Student: The target is the bacterial ribonuclease VapC: MSYLLDTNVVSEVAKREPHPAVLAWLEAVPLGEAYLSALTLGELVQGVVRAPSERRPRLEAWLDGIRRRFAGRILPLDAEVMEVWGELTGRAMVEGRSLSPLDALLAATALRHGLVLVTRNLRPFEGVPVRVFSPWEAP
The starting design is a 65-residue minibinder: MSEEEREREREPPILWHLIFDLFAQDESPEAKELKRILERLFGLPPEENPELREEARRRYRRLRR

Computed backbone of the complex, before any changes:
């Protein structure tokens, strides 16, 4: 089983008090089963740019580590993903459901590549035909 | 099972890679010791080292404060 990690899952380790269930899940899963979206890489870059200047060098080094660790497993927002995205967002519009464009990008990436989307809040994905999991809500 | 599948199953957990990289540029004695422990974990099968894992967790928690 392979996983698409959203930004909050990866960033949890950098918090002062990381959620124990998230750390336990990250300790149970081999690195090779984990993928990132290009969107997630962009959000991590955004976080580094916004960080206080005294923290930025550490976060830049951490981001370089992520680039190396996930090399070959950072999935692009290519035409095939975007066709799935159009189907998901178009279906949501017809059905009157709220689905943010960014959440739809994650769902489309996971669907295109047969991955389980790992994220904090499952409610945005209700009614979306994507497999989702929250290590924050694990038993 | 293919050789690639066996290598993926033997790969260290996501957690340890992320922690190592978080402290990659930290030269304090505490961070250096954690990195040495993590390097040992990277070279060993995961199920063989419960005490080393607990030491790594303890040092990570201390550094996060």
């Amino acid at each position: 089983m392979s996983y698409l990690l959203d930004t909050n899952v990866v960033s949890e380790v950098a918090k002062r008090e990381p959620h124990p269930a998230v750390l336990a899940w990250l300790e149970a899963v081999p690195l090779g089963e984990a993928y990132l979206s290009a969107l997630t890489l962009g959000e991590l870059v955004q976080g580094v740019v916004r960080a206080p200047s005294e923290r930025r060098p550490r976060l830049e080094a951490w981001l370089d580590g992520i680039r190396r660790r996930f090399a070959g497993r950072i999935l692009p927002l290519d035409a095939e993903v975007m066709e799935v995205w159009g189907e998901l967002t178009g279906r949501a519009m017809v059905e009157g459901r709220s689905l943010s464009p960014l959440d739809a990008l994650l769902a489309a990436t996971a669907l295109r590549h047969g991955l389980v989307l790992v994220t904090r809040n499952l409610r945005p994905f209700e009614g979306v035909p994507v497999r989702v999991f929250s290590p924050w809500e694990a038993p | 099972m293919s050789e690639e599948e066996r290598e993926r199953e033997r790969e260290p957990p996501i957690l340890w890679h992320l922690i190592f990289d978080l402290f990659a540029q930290d030269e304090s004695p505490e961070a250096k010791e954690l990195k040495r422990i993590l390097e040992r974990l990277f070279g060993l099968p995961p199920e063989e080292n419960p005490e080393l894992r607990e030491e790594a967790r303890r040092r990570y928690r201390r550094l996060r404060r």
How does it sit?

Tutor: All structures and binding effects here are model predictions rather than experimental findings. The binder's second helix lays Ile14, Leu15, Leu18 and Leu22 against a hydrophobic target surface including Val13, Leu26 and Trp62. Binder Asp21, Asp26 and Arg57 form salt bridges with target Arg69, Arg58 and Glu27, respectively. This design is our first reference.

Student: What about p.Ile14His + p.Arg53Asn + p.Arg65Lys? Ile14 packs against target Leu26, Val29 and Ala34, while the arginines graze target Glu27 and Arg16.

Tutor: This mutant is expected to reduce affinity greatly, and no reliable pose emerges. Polar histidine may suit that greasy patch poorly, though no mutation is isolated.

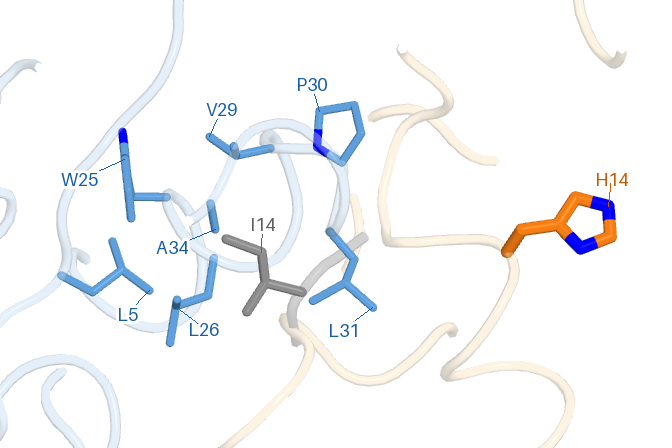
p.Ile14His, overlaid on the earlier pose near target Leu26, Val29 and Ala34, with the old side chain gray, the new orange and target residues blue. Here and below, any dashes link polar atoms that lie close in one sampled model; the text follows the consensus of the predictions, so the two can differ.

Student: And p.Tyr60Phe? Tyr60 touches target Pro18 and Leu23 and hydrogen-bonds to Val13's backbone.

Tutor: Predicted affinity is about unchanged, so the reference stays. Phenylalanine keeps the packing without the hydrogen bond, suggesting the hydroxyl is dispensable.

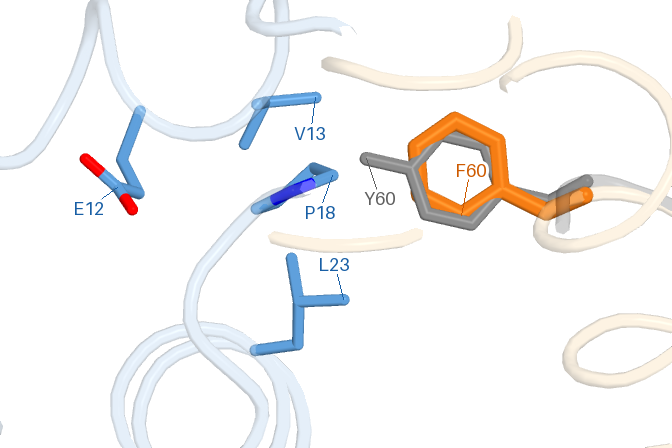
p.Tyr60Phe beside target Val13, Pro18 and Leu23.

Student: What of p.Ile14Val + p.Leu22Tyr + p.Arg64Gln? Besides Ile14's packing, Leu22 contacts target Val13, Ala14 and Trp62, and Arg64 binds the target's Ala14 and Lys15 backbone, near Arg58.

Tutor: Together they are expected to enhance affinity, and become the reference. Val14 trades target Ala34 for Leu31, Tyr22 hydrogen-bonds to target Arg55 and Arg58, and Gln64 bonds to target backbone without a positive charge near Arg58. Any of these could contribute.

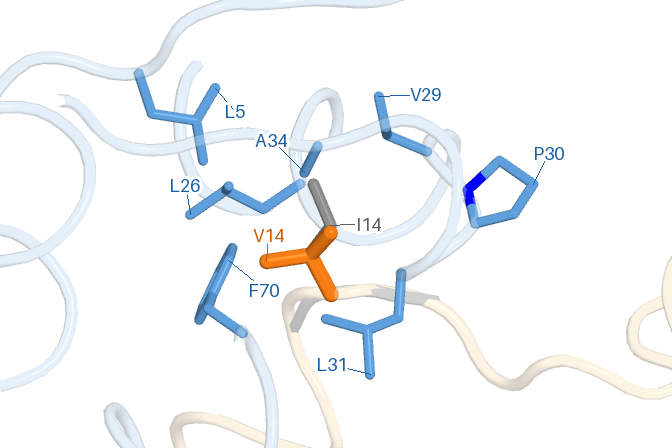
p.Ile14Val among target Leu26, Val29, Leu31 and Ala34.

Student: What does p.Phe42Met do? Phe42, in the third helix, has no lasting target contact.

Tutor: It is expected to enhance affinity and joins the reference. Methionine has no lasting contact either, so the interface doesn't explain the gain.

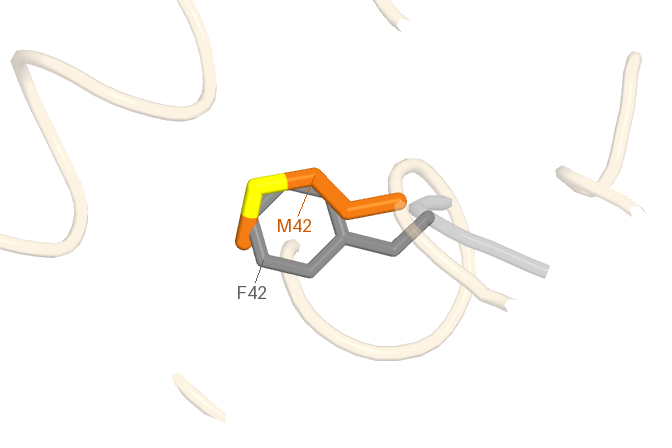
p.Phe42Met, with no target residue close enough to draw.

Student: And p.Glu9Leu? Glu9 lies near the target's like-charged Glu33.

Tutor: Affinity is expected to hold level, and Glu9 stays. Leucine removes the possible repulsion but finds no stable partner.

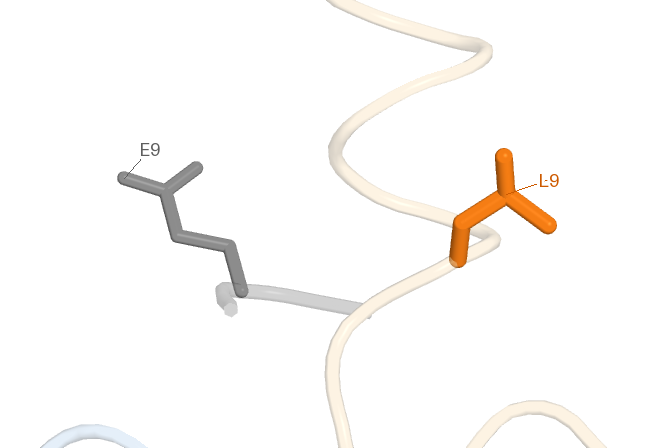
p.Glu9Leu, with the old binder overlaid on the new pose and no target residue close enough to draw.

Student: How about p.Phe20Tyr, where the ring just brushes target Arg69?

Tutor: No real change in affinity is predicted, so Phe20 remains. Tyrosine also only brushes Arg69, apparently leaving its hydroxyl little to do.

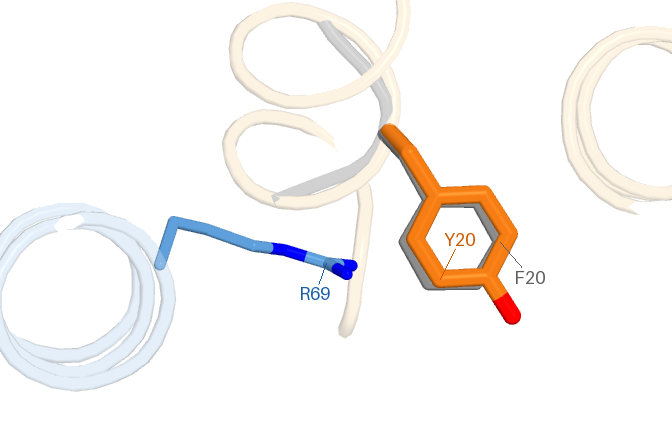
p.Phe20Tyr near target Arg69.

Student: And p.Asp21Glu? Asp21 rests against target Gly65 and pairs with Arg69.

Tutor: Expected affinity is much the same, and Asp21 is kept. The longer glutamate also reaches target Arg68, but an extra salt bridge may be worth little where water competes.

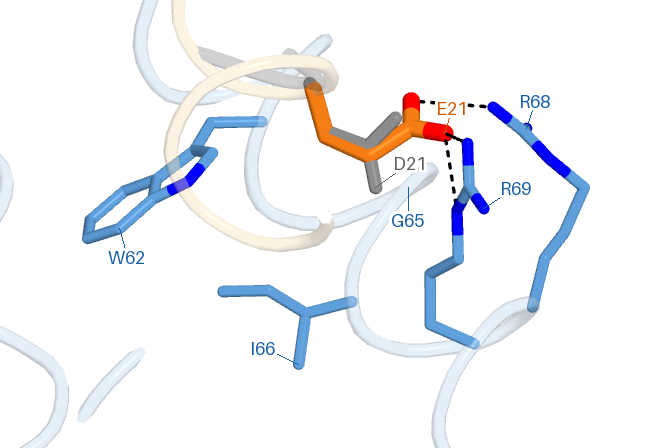
p.Asp21Glu near target Gly65, Arg68 and Arg69.

Student: What about p.Val14Glu + p.Leu15Ile + p.Tyr22Ile? Val14 contacts target Leu26, Val29 and Leu31; Leu15 contacts Leu23, Leu26 and Glu27; Tyr22 contacts Ala14, Arg55, Arg58 and Trp62.

Tutor: The trio is expected to reduce affinity sharply, leaving no trustworthy pose, and is discarded. Burying a charge at position 14 is a plausible cause, although either isoleucine could also fit badly.

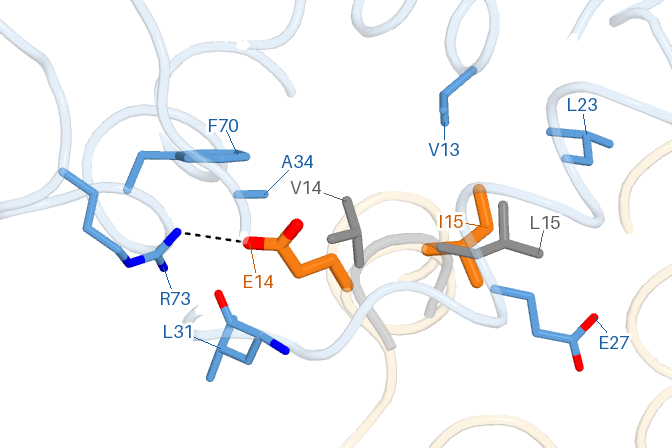
p.Val14Glu and p.Leu15Ile near target Leu23, Glu27, Leu31 and Ala34.

Student: And p.Leu15Met + p.Asp21Gln + p.Tyr22Phe? The old residues meet target Leu23 and Leu26, Arg69, and Arg55 and Trp62, respectively.

Tutor: This combination is expected to reduce affinity substantially, so the reference stands. Packing largely survives, but Gln21 loses the Arg69 salt bridge and Phe22 the Arg55 hydrogen bond. Those losses may matter, though Met15 cannot be cleared.

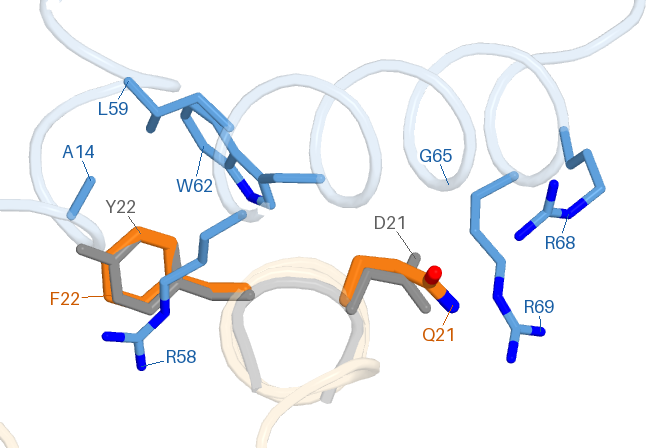
p.Tyr22Phe and p.Asp21Gln near target Arg58, Trp62 and Arg69.

Student: What about p.Leu15Arg alone, at the site touching target Leu23, Leu26 and Glu27?

Tutor: It is expected to reduce affinity, and Leu15 stays. Arginine gains a salt bridge with Glu27, but that probably doesn't repay the cost of placing a charge among leucines.

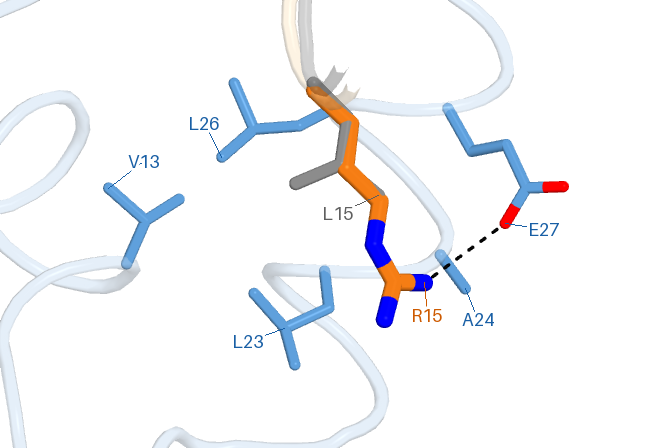
p.Leu15Arg beside target Leu23, Leu26 and Glu27.

Student: And p.Trp16Val? Trp16 leans on target Glu27.

Tutor: We keep tryptophan, because this mutation is expected to reduce affinity. Valine loses the contact, presumably being too short to reach.

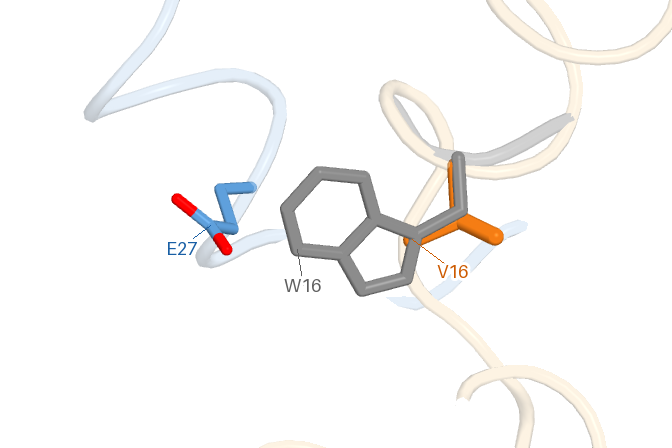
p.Trp16Val near target Glu27.

Student: What of p.His17Phe + p.Tyr22Leu + p.Gln64Arg? His17 touches target Leu31 and hydrogen-bonds to Arg69, Tyr22 bonds to Arg55 and Arg58, and Gln64 to the Val13 and Lys15 backbone.

Tutor: Predicted affinity stays about level, as does the reference. Phe17 keeps the packing without the hydrogen bond, while Leu22 and Arg64 recover most of their starting contacts. Tyr22 and Gln64 therefore seem replaceable, unless Phe17 offsets their loss.

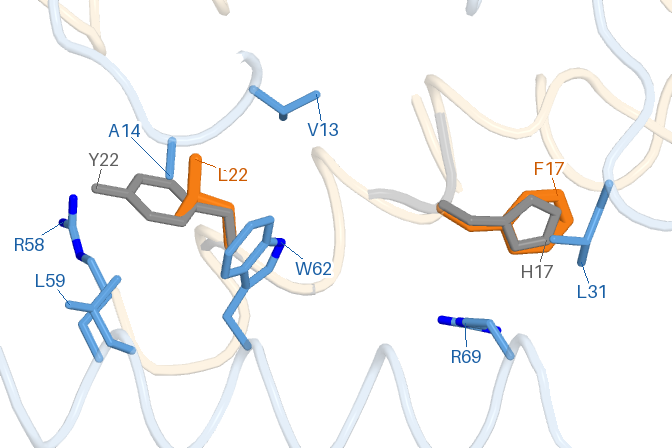
p.Tyr22Leu and p.His17Phe near target Val13, Leu31, Trp62 and Arg69.

Student: And p.Glu11Tyr + p.Leu15Phe + p.Leu18Val? Glu11 hydrogen-bonds to target Gly32's backbone, Leu15 sits against Leu23 and Leu26, and Leu18 against Val13 and Ile66.

Tutor: These are expected to reduce affinity markedly and are dropped. Tyr11 merely touches Gly32, Phe15 reaches target Val13, and Val18 exchanges Ile66 for Trp62. Binder Val14 and Tyr22 lose backbone hydrogen bonds, so the resized side chains may shift the helix, though no single culprit is established.

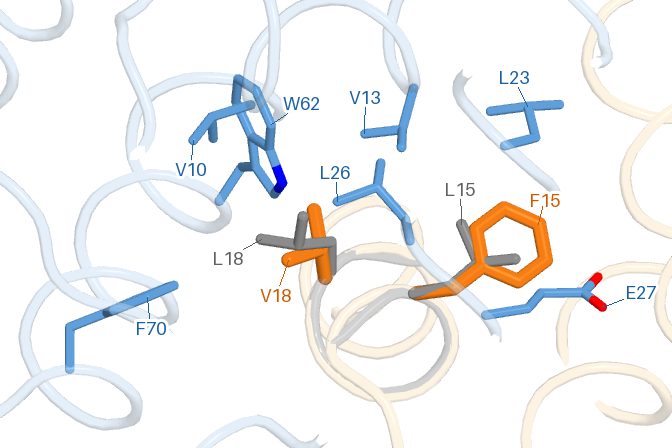
p.Leu15Phe and p.Leu18Val near target Val13, Leu26 and Trp62.

Student: How does p.Glu11Ser fare, given that bond to target Gly32?

Tutor: It is expected to leave affinity essentially unchanged, so Glu11 stays. Serine keeps the hydrogen bond, suggesting the charge is unnecessary.

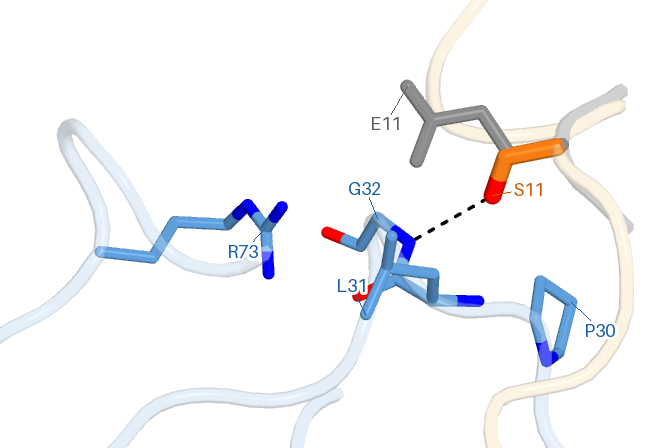
p.Glu11Ser near target Leu31 and Gly32.

Student: And p.Arg57His? Arg57 forms a salt bridge with target Glu27.

Tutor: Little difference in affinity is expected, and the reference keeps arginine. Histidine hydrogen-bonds to Glu27 instead, which appears sufficient.

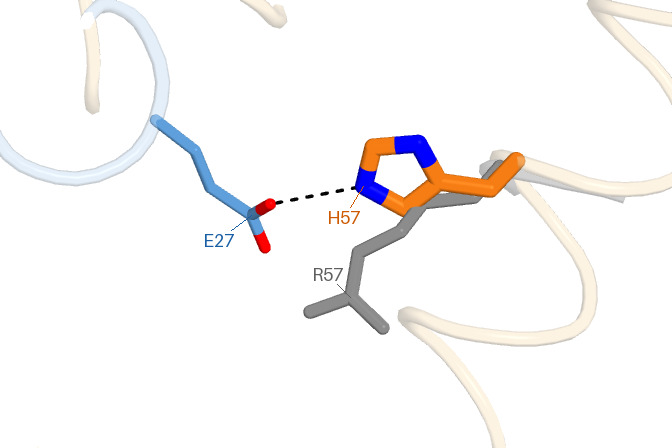
p.Arg57His beside target Glu27.

Student: What about p.Pro12Thr? Pro12, in the loop before the second helix, makes a backbone hydrogen bond with target Leu31.

Tutor: This mutant is expected to enhance affinity and becomes the reference. Thr12 keeps that bond, while binder Arg10 gains a backbone bond to Leu31, and binder Glu9 now touches Leu31 and pairs with target Arg69. Removing proline's constraint may let this stretch settle against the target.

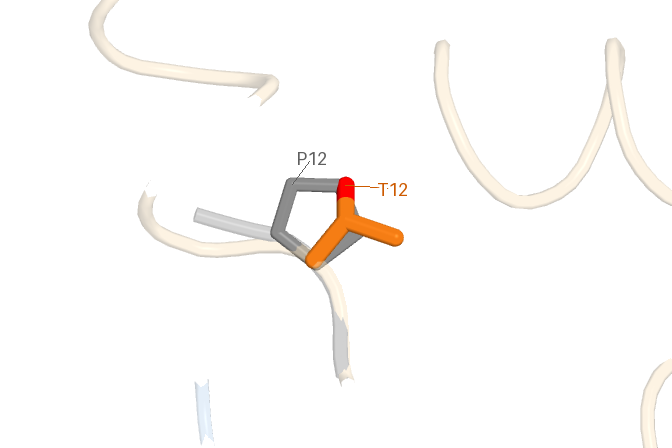
p.Pro12Thr, with no target residue close enough to draw.

Student: Which design is best overall?

Tutor: The one carrying p.Pro12Thr + p.Ile14Val + p.Leu22Tyr + p.Phe42Met + p.Arg64Gln. Its interface is confidently modelled, and it is expected to enhance affinity greatly over the start.
Its sequence is: MSEEERERERETPVLWHLIFDYFAQDESPEAKELKRILERLMGLPPEENPELREEARRRYRRLQR

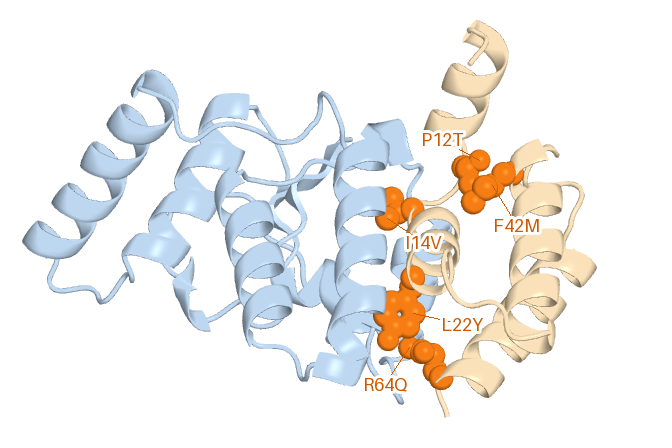
The final complex, with the target pale blue, the binder pale orange and side chains that differ from the start as orange spheres.

Student: So what does this target want from a binder?

Tutor: The predictions favor a hydrophobic face on the second helix: Val14, Leu15 and Leu18 covering the target's Val13, Leu23, Leu26, Leu31 and Ile66, with tyrosine or perhaps leucine at 22 against Trp62. They favor bulky Trp16 on target Glu27 and, more tentatively, either acid at 21 facing Arg69. Threonine is preferred to proline at 12, and methionine to phenylalanine at 42. Position 60 accepts either tested ring, and 11 and 57 tolerate other hydrogen-bonding side chains.

They argue against arginine at 15 and shrinking Trp16. Evidence from combined mutations also cautions against polar or charged residues at 14, resizing 15 and 18 together, and neutralizing 21. An added salt bridge alone does not guarantee better predicted binding.